# Side-chain substitutions in a minibinder against SycD

The target is SycD, the type III secretion chaperone protein for YopD, from Pseudomonas.

Target sequence: MSGPKEALKEMSESGNEQVQGLYAHACRFQEQGRLEEAEKLFRFLCIYDFYNSHYWMGLAAVYQVSGRYRKAIELYAVAFAQDRDDYRPMFYTGECQLALGAHAKARDCFEYVLEQAAHGELPRRSRAYLEDLSAGAIQ

Starting binder sequence: MSKKEKKLRKFLKKHAKERLKIVKEREKQGGSGAVVLPMVRPFIEDFLEDLDEDDDDDDDDDD

Modelled complex:
Amino acid sequence: MSGPKEALKEMSESGNEQVQGLYAHACRFQEQGRLEEAEKLFRFLCIYDFYNSHYWMGLAAVYQVSGRYRKAIELYAVAFAQDRDDYRPMFYTGECQLALGAHAKARDCFEYVLEQAAHGELPRRSRAYLEDLSAGAIQ
Amino acid sequence: MSKKEKKLRKFLKKHAKERLKIVKEREKQGGSGAVVLPMVRPFIEDFLEDLDEDDDDDDDDDD
Repeated sequence: MSGPKEALKEMSESGNEQVQGLYAHACRFQEQGRLEEAEKLFRFLCIYDFYNSHYWMGLAAVYQVSGRYRKAIELYAVAFAQDRDDYRPMFYTGECQLALGAHAKARDCFEYVLEQAAHGELPRRSRAYLEDLSAGAIQ
Repeated sequence: MSKKEKKLRKFLKKHAKERLKIVKEREKQGGSGAVVLPMVRPFIEDFLEDLDEDDDDDDDDDD
């Protein structure tokens, strides 16, 4: 597969069916650690269908892995505003707040996740973070 | 810049400008129930601004 410019060029030449293909390319670039390329595709996806929370989640994750935590938090907030039943943006916001040293805000995020779900990977990790915060283990 | 890259930039600009118009219209017509729109508008504006910088930037050194 070529870079993100090639994927966007395929879309620009014709059909609307390329949007799901474009999302798959963005996710693949992210998995490969090609964060700048993933960012370009996710930015366009977010503009193309700005009511799709998955696109905002994808872009936020790219910023989080890149260490751009405040930007990631802003984009997770967009995703959360669009799908309030999805607690994942709040979990990742909590991780970004930890990275910024905002421990009280991080605690609020993880407690919210546990209020939404008792089981699953993210609730388990939220509980572990809260235990570490209570023990003073996180720094 | 290649002919294909210029076509891609025009495509991106066209879609981003159209989406910006939709967002502005919904904000003006009292679509205030859509919490996301005030967050989306500056995001699209920044995207368009970045595309204008790419128009001026051929990766040439201005030294």

Every structure and binding outcome described here is a computational prediction, not a measurement.

## Round 1: Ile22His

Ile22, in the binder's first helix, only grazes target Phe50. With histidine there, the design ranks lower than the starting sequence, which remains the incumbent. His22 does rest against Phe50, but binder Leu37 loses target Tyr51, so the local gain may come at a cost to neighboring packing.

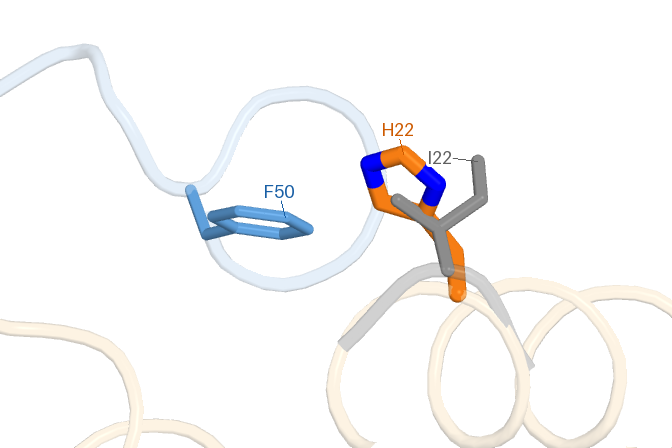
Ile22His beside target Phe50, with the old side chain in gray, the new one in orange and target residues in blue. Only one of the repeated predictions is pictured each time, with dashes for its possible hydrogen bonds; the description keeps to bonds found in a majority of the models.

## Round 2: Lys7Glu/Val40Leu

Binder Lys7 has no stable target contact, while Val40, in the second helix, lies against target Phe50 and Trp56. The pair is predicted to improve binding and becomes the incumbent.

Glu7 also stays off the target, and Leu40 keeps both aromatic partners. The pose shifts: binder Leu12, Arg19 and Met39 gain packing against target Lys40, Tyr48 and Trp56, respectively, while binder Val36 loses Tyr51 and Leu37 loses Phe50 and Tyr51. The longer leucine plausibly reseats the helix, although neither substitution is tested alone.

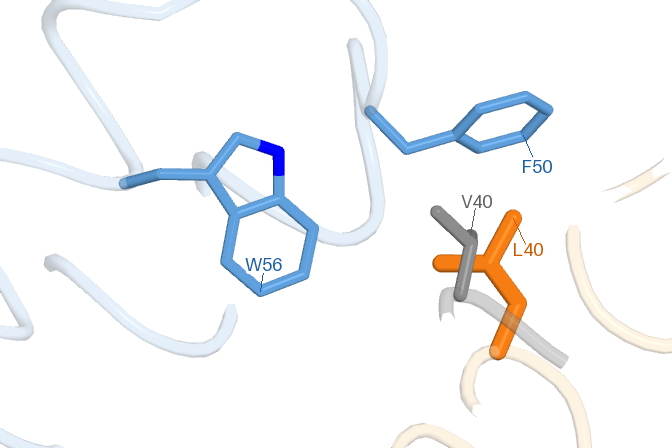
Val40Leu with target Phe50 and Trp56.

## Round 3: Leu12Met

Leu12, in the binder's first helix, sits against target Lys40 and Phe44. Methionine comes out ahead in the prediction and is carried forward. It keeps both partners, and binder Val35 gains a backbone hydrogen bond to target Tyr51. A flexible, unbranched side chain may fit better between the lysine's hydrocarbon stem and the aromatic ring.

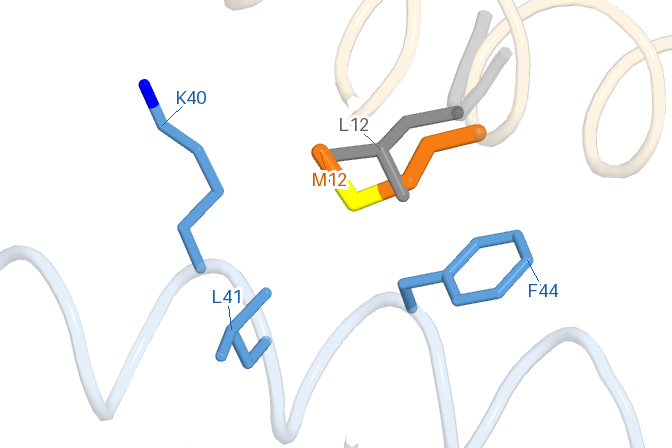
Leu12Met with target Lys40, Leu41 and Phe44.

## Round 4: Phe11Tyr/His15Gln/Val35Glu/Met39Gly

In the binder's first helix, Phe11 touches target Gln18, Val19 and Phe44, and His15 touches Phe44. In the second, Val35 hydrogen-bonds through the backbone to target Tyr51, and Met39 meets target Trp56. The combination is predicted to be neutral, and the incumbent stays.

Tyr11 retains only Phe44, and Glu35 and Gly39 make no lasting contact. However, Gln15 adds target Tyr48 and binder Leu37 reaches Trp56, so gains and losses may cancel.

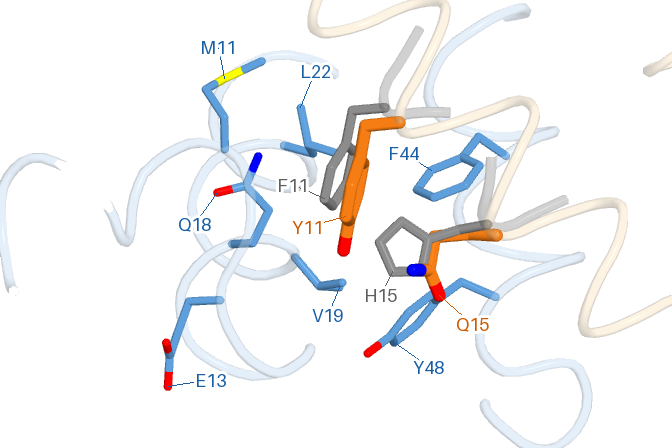
Phe11Tyr and His15Gln among target residues including Gln18, Val19, Phe44 and Tyr48.

## Round 5: Arg9Asn/His15Gln/Leu48Ile/Asp54Glu

Binder Arg9 and Leu48 have no consistent partners, His15 contacts target Phe44, and Asp54 forms a salt bridge with target Lys40. This set is computed to be favorable, and all four substitutions enter the incumbent.

Asn9 hydrogen-bonds to Lys40, Glu54 preserves the salt bridge, and Gln15 spans target Phe44 and Tyr48. Ile48 remains out of contact. Replacing a positive arginine with a hydrogen-bond acceptor should suit the target lysine, but the gain cannot be assigned to one substitution.

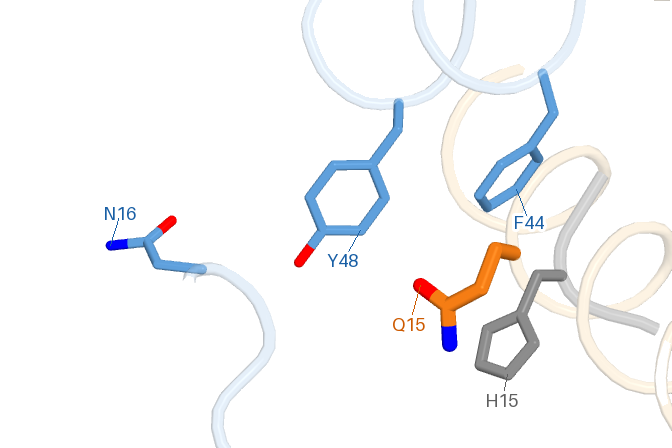
His15Gln with target Asn16, Phe44 and Tyr48.

## Round 6: Val35Glu

In the present incumbent, binder Val35 has no persistent target contact. Glutamate leaves the ranking essentially unchanged and is not kept. Glu35 lies against target Tyr51, it and binder Val36 form backbone hydrogen bonds to that tyrosine, and binder Leu37 reaches target Val78. These additions bring no evident benefit, perhaps because they are peripheral.

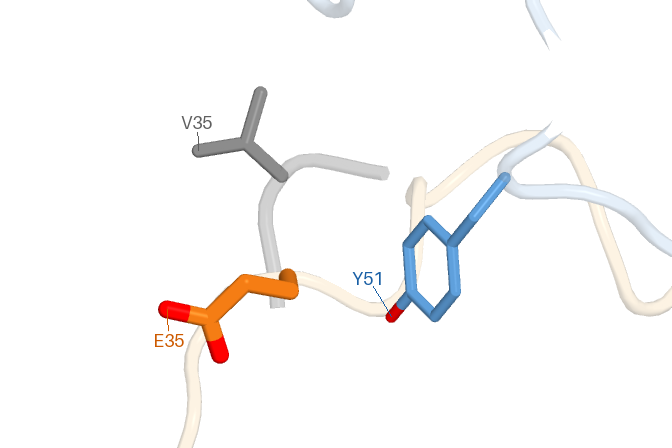
Val35Glu near target Tyr51, with the old binder superimposed on the new pose.

## Round 7: Phe11Trp

Binder Phe11 rests on target Gln18 and Phe44. The tryptophan variant ranks level with the incumbent and is set aside. Trp11 keeps both partners and adds target Tyr48, while binder Arg19 gains target Phe50. The site appears to have room for a larger ring without rewarding it.

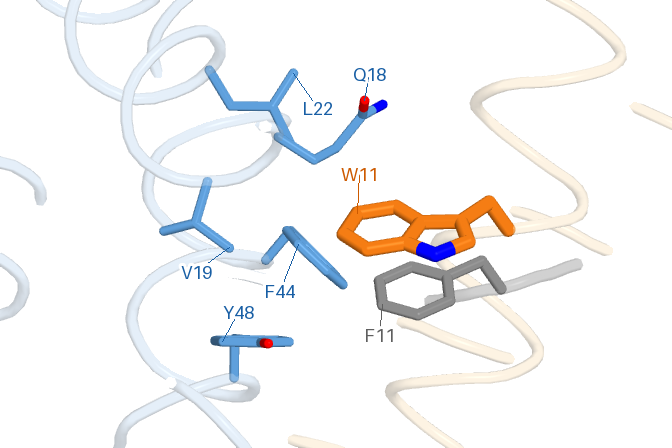
Phe11Trp with target Gln18, Val19, Leu22, Phe44 and Tyr48.

## Round 8: Val36Phe

Val36, in the binder's second helix, just brushes target Tyr51. Phenylalanine is predicted to have little effect on binding, so valine stays. The new ring finds no stable partner, suggesting that added hydrophobic bulk here goes unused.

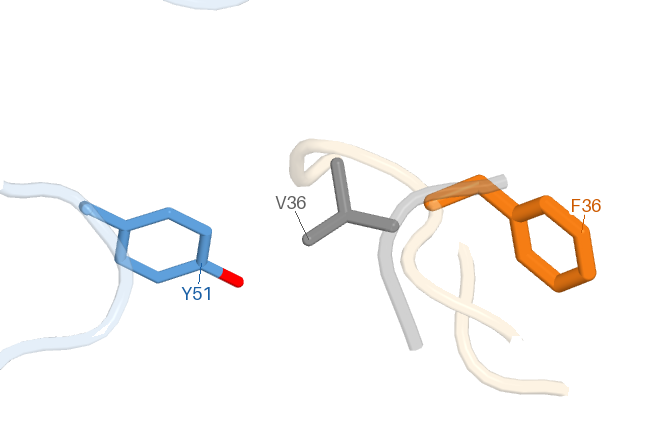
Val36Phe near target Tyr51.

## Round 9: Lys4Tyr

Lys4, near the binder's N terminus, makes no sustained contact with the target. Tyrosine comes out about even in the prediction and is not adopted. It makes no sustained contact either, consistent with a position outside the interface.

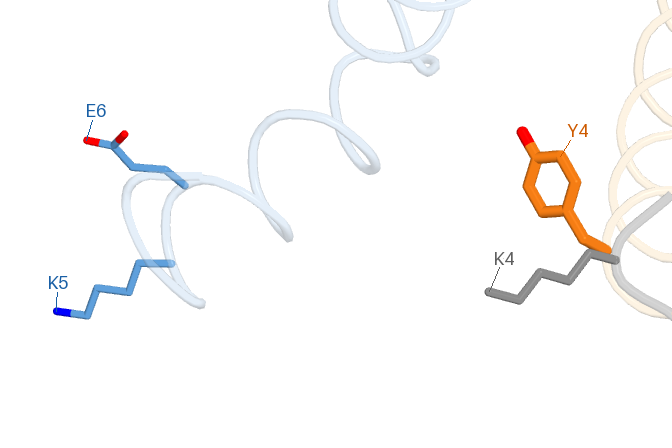
Lys4Tyr with target Lys5 and Glu6.

## Round 10: Leu8Gln/Met12Phe/Phe47His/Leu51Ala

Binder Leu8 contacts target Leu22, and Met12 contacts target Lys40 and Phe44. In the second helix, Phe47 covers target Arg43, Phe44 and Ile47, while Leu51 skims Lys40. The variant ranks far lower and is discarded.

Gln8 makes only glancing contacts, His47 retains only Ile47, Ala51 loses touch, and binder Glu54 loses its salt bridge to Lys40. Phe12 adds target Leu22 and Leu41, and binder Met39 gains target Val78, yet these do not compensate. Polar side chains at two hydrophobic sites are a likely cause, though crowding by Phe12 could contribute.

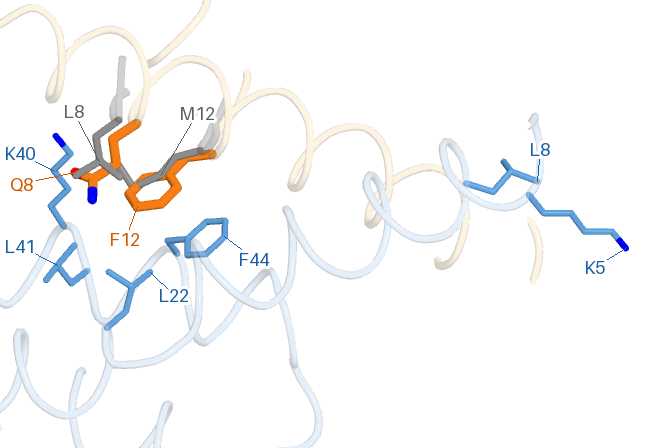
Met12Phe and Leu8Gln among target residues including Leu22, Lys40, Leu41 and Phe44.

## Round 11: Leu8Met/Asn9His/Phe43Met/Ile44Trp

Binder Leu8 meets target Leu22, and Asn9 hydrogen-bonds to target Lys40. Binder Phe43 nestles among target Arg43, Cys46, Ile47, Trp56 and Leu59, with binder Ile44 also touching Ile47. These substitutions are predicted to impair binding severely and are rejected.

The variant cannot be placed reliably on the target, so no new contacts can be described. Removing the ring from this pocket while inserting a bulky tryptophan beside it could disrupt the central packing.

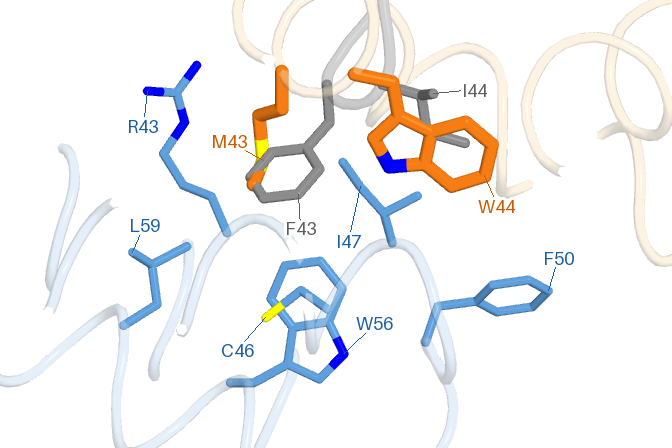
Phe43Met and Ile44Trp with target Arg43, Cys46, Ile47, Phe50, Trp56 and Leu59.

## Round 12: Glu25Ala

Glu25, in the binder's first helix, has no regular target partner. Alanine is computed to be neutral, and the incumbent is unchanged. Ala25 is likewise out of contact, so the charge here appears dispensable.

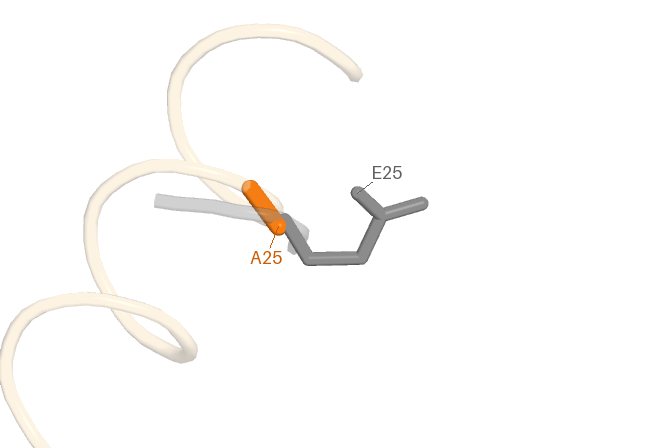
Glu25Ala, with no target residue close enough to be drawn.

## Round 13: Asn9Pro

Binder Asn9 hydrogen-bonds to target Lys40. Proline is predicted to be deleterious, and asparagine is retained. Pro9 loses the bond and gains no other partner. Because proline lacks a backbone amide hydrogen, it may also distort the first helix, so the penalty need not reflect the lost contact alone.

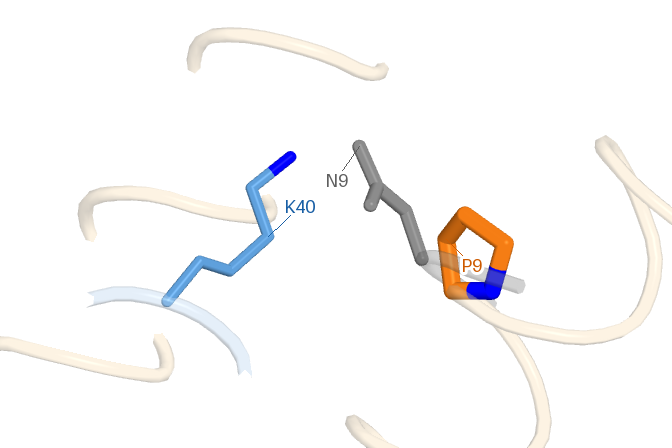
Asn9Pro with target Lys40.

## Round 14: Phe11Trp/Arg26Leu/Phe43Tyr/Phe47Lys

Binder Phe11 touches target Gln18 and Phe44, and Arg26 hydrogen-bonds to target Tyr51. Binder Phe43 fills the pocket between target Ile47 and Trp56, and Phe47 lies across target Arg43, Phe44 and Ile47. The design comes out far behind in the prediction and is dropped.

Tyr43 contacts only target Trp56 and Leu75, Lys47 keeps only Ile47, and Leu26 trades the hydrogen bond for packing on target Phe50. Binder Asn9 and Met39 also lose their partners. Trp11 again adds target Tyr48 and was neutral alone, which points to the other three substitutions. A hydroxyl in a nonpolar pocket and a positive charge near target Arg43 are both plausible liabilities.

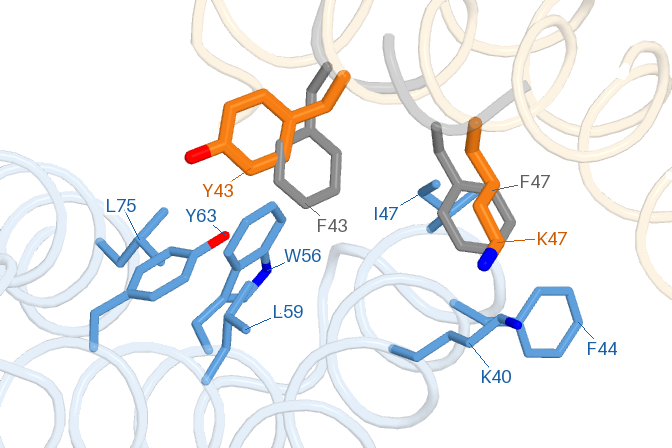
Phe43Tyr and Phe47Lys among target residues including Phe44, Ile47, Trp56, Leu59 and Leu75.

## Round 15: Phe47Met/Glu54Lys

Binder Phe47 contacts target Arg43, Phe44 and Ile47, and Glu54 pairs with target Lys40. The double substitution is computed to be unfavorable and is not carried forward. Met47 preserves all three contacts, whereas Lys54 loses the salt bridge and only grazes Lys40. Charge repulsion is the simpler explanation, although methionine may also cover the site less well than a ring.

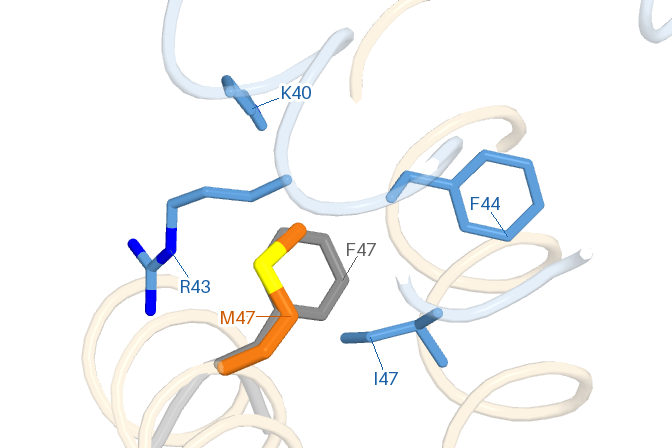
Phe47Met with target Lys40, Arg43, Phe44 and Ile47.

## Round 16: Asn9Gln/Arg19Lys/Arg26Tyr/Phe43Arg

Binder Asn9 and Arg26 hydrogen-bond to target Lys40 and Tyr51, respectively. Arg19 lies along target Ile47 and Tyr48 and bonds to the Tyr48 backbone, while Phe43 occupies its pocket. The variant ranks lower, leaving the incumbent in place.

Lys19 reproduces the arginine's contacts, but Gln9 and Tyr26 lose their hydrogen bonds. The arginine at binder position 43 keeps only target Trp56, and binder Val23 and Met39 lose target Phe50 and Trp56, respectively. A charged group probably suits the largely nonpolar pocket poorly, though its effect is not isolated.

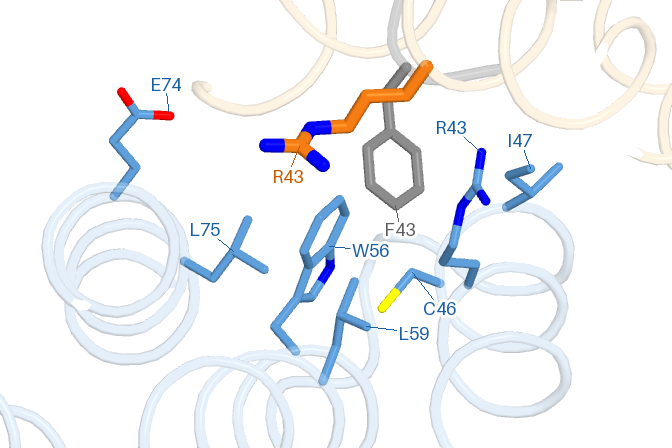
Phe43Arg among target residues including Arg43, Cys46, Ile47, Trp56 and Leu59.

## Round 17: Gln15His/Ala16Arg

Binder Gln15 rests on target Phe44 and Tyr48, and Ala16 makes slight contact with target Ile47. The pair is predicted to be strongly deleterious and is rejected. No dependable bound arrangement emerges. Since earlier incumbents accommodated His15, suspicion falls on Arg16, which may be too large and too charged for the space beside Ile47.

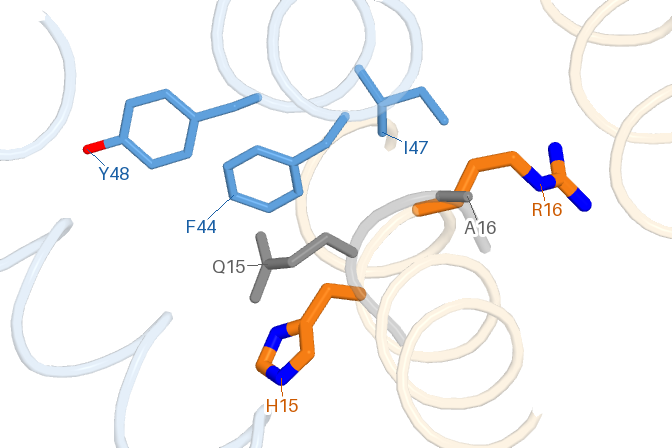
Gln15His and Ala16Arg with target Phe44, Ile47 and Tyr48.

## Round 18: Met12Leu/Arg19Glu/Phe47Leu/Asp50Glu

Binder Met12 touches target Lys40 and Phe44, and Arg19 engages target Ile47 and Tyr48. Binder Phe47 covers target Arg43, Phe44 and Ile47, and Asp50 forms a salt bridge with Arg43. This combination is computed to be highly unfavorable, and the incumbent stands.

The binder's placement becomes too uncertain to assign contacts. Glu19 cannot donate the side-chain hydrogen bond that arginine or lysine offers the Tyr48 backbone, and Leu47 provides less surface than phenylalanine. Either may contribute, as may undoing the methionine from round 3.

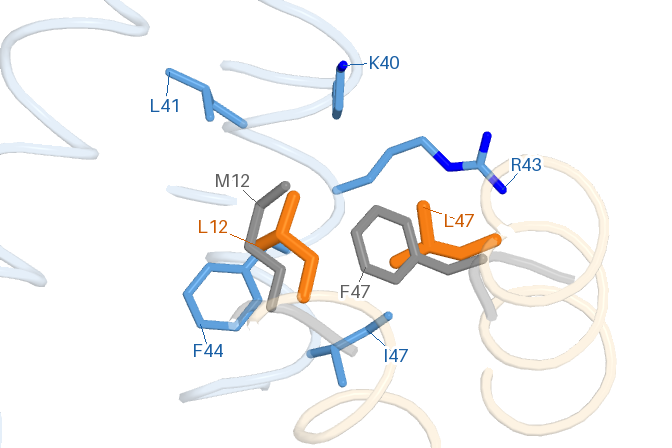
Phe47Leu and Met12Leu with target Lys40, Leu41, Arg43, Phe44 and Ile47.

## The resulting design

The best design is the incumbent from round 5, carrying Lys7Glu/Arg9Asn/Leu12Met/His15Gln/Val40Leu/Leu48Ile/Asp54Glu. It ranks far higher than the starting binder, and its interface is predicted with confidence.

Final binder sequence: MSKKEKELNKFMKKQAKERLKIVKEREKQGGSGAVVLPMLRPFIEDFIEDLDEEDDDDDDDDD

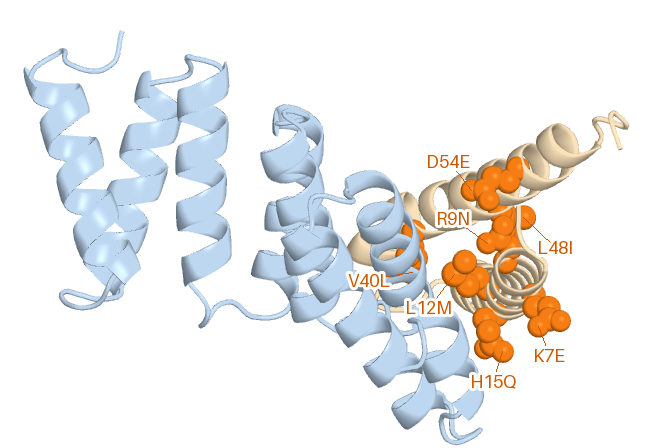
The final complex, with the target in pale blue, the binder in pale orange and side chains that differ from the start as orange spheres.

## What the target favors

The predictions favor hydrophobic coverage of target Phe44, Ile47, Phe50 and Trp56. In the binder's second helix, Phe43 fills the central pocket and Phe47 lies beside it, supported by Met39, Leu40 and Ile44. Every variant replacing either phenylalanine ranks lower, although each also carries other substitutions. In the first helix, methionine is preferred over leucine at position 12, with Leu8, an aromatic residue at 11, Gln15 and Val23 extending the packing.

Around this core, the preferred design places acidic binder residues at 50 and 54 against target Arg43 and Lys40. Binder Asn9 also bonds to Lys40, and long hydrogen-bond donors at 19 and 26 reach the target's Tyr48 backbone and Tyr51.

The predictions argue against proline at binder position 9 and histidine at 22. Less directly, they disfavor polar or charged groups at 43 and 47, bulk at 16 and 44, and charge reversal at 19 and 54. The single substitutions tried at 4, 11, 25, 35 and 36 bring no predicted gain, even where they add contacts.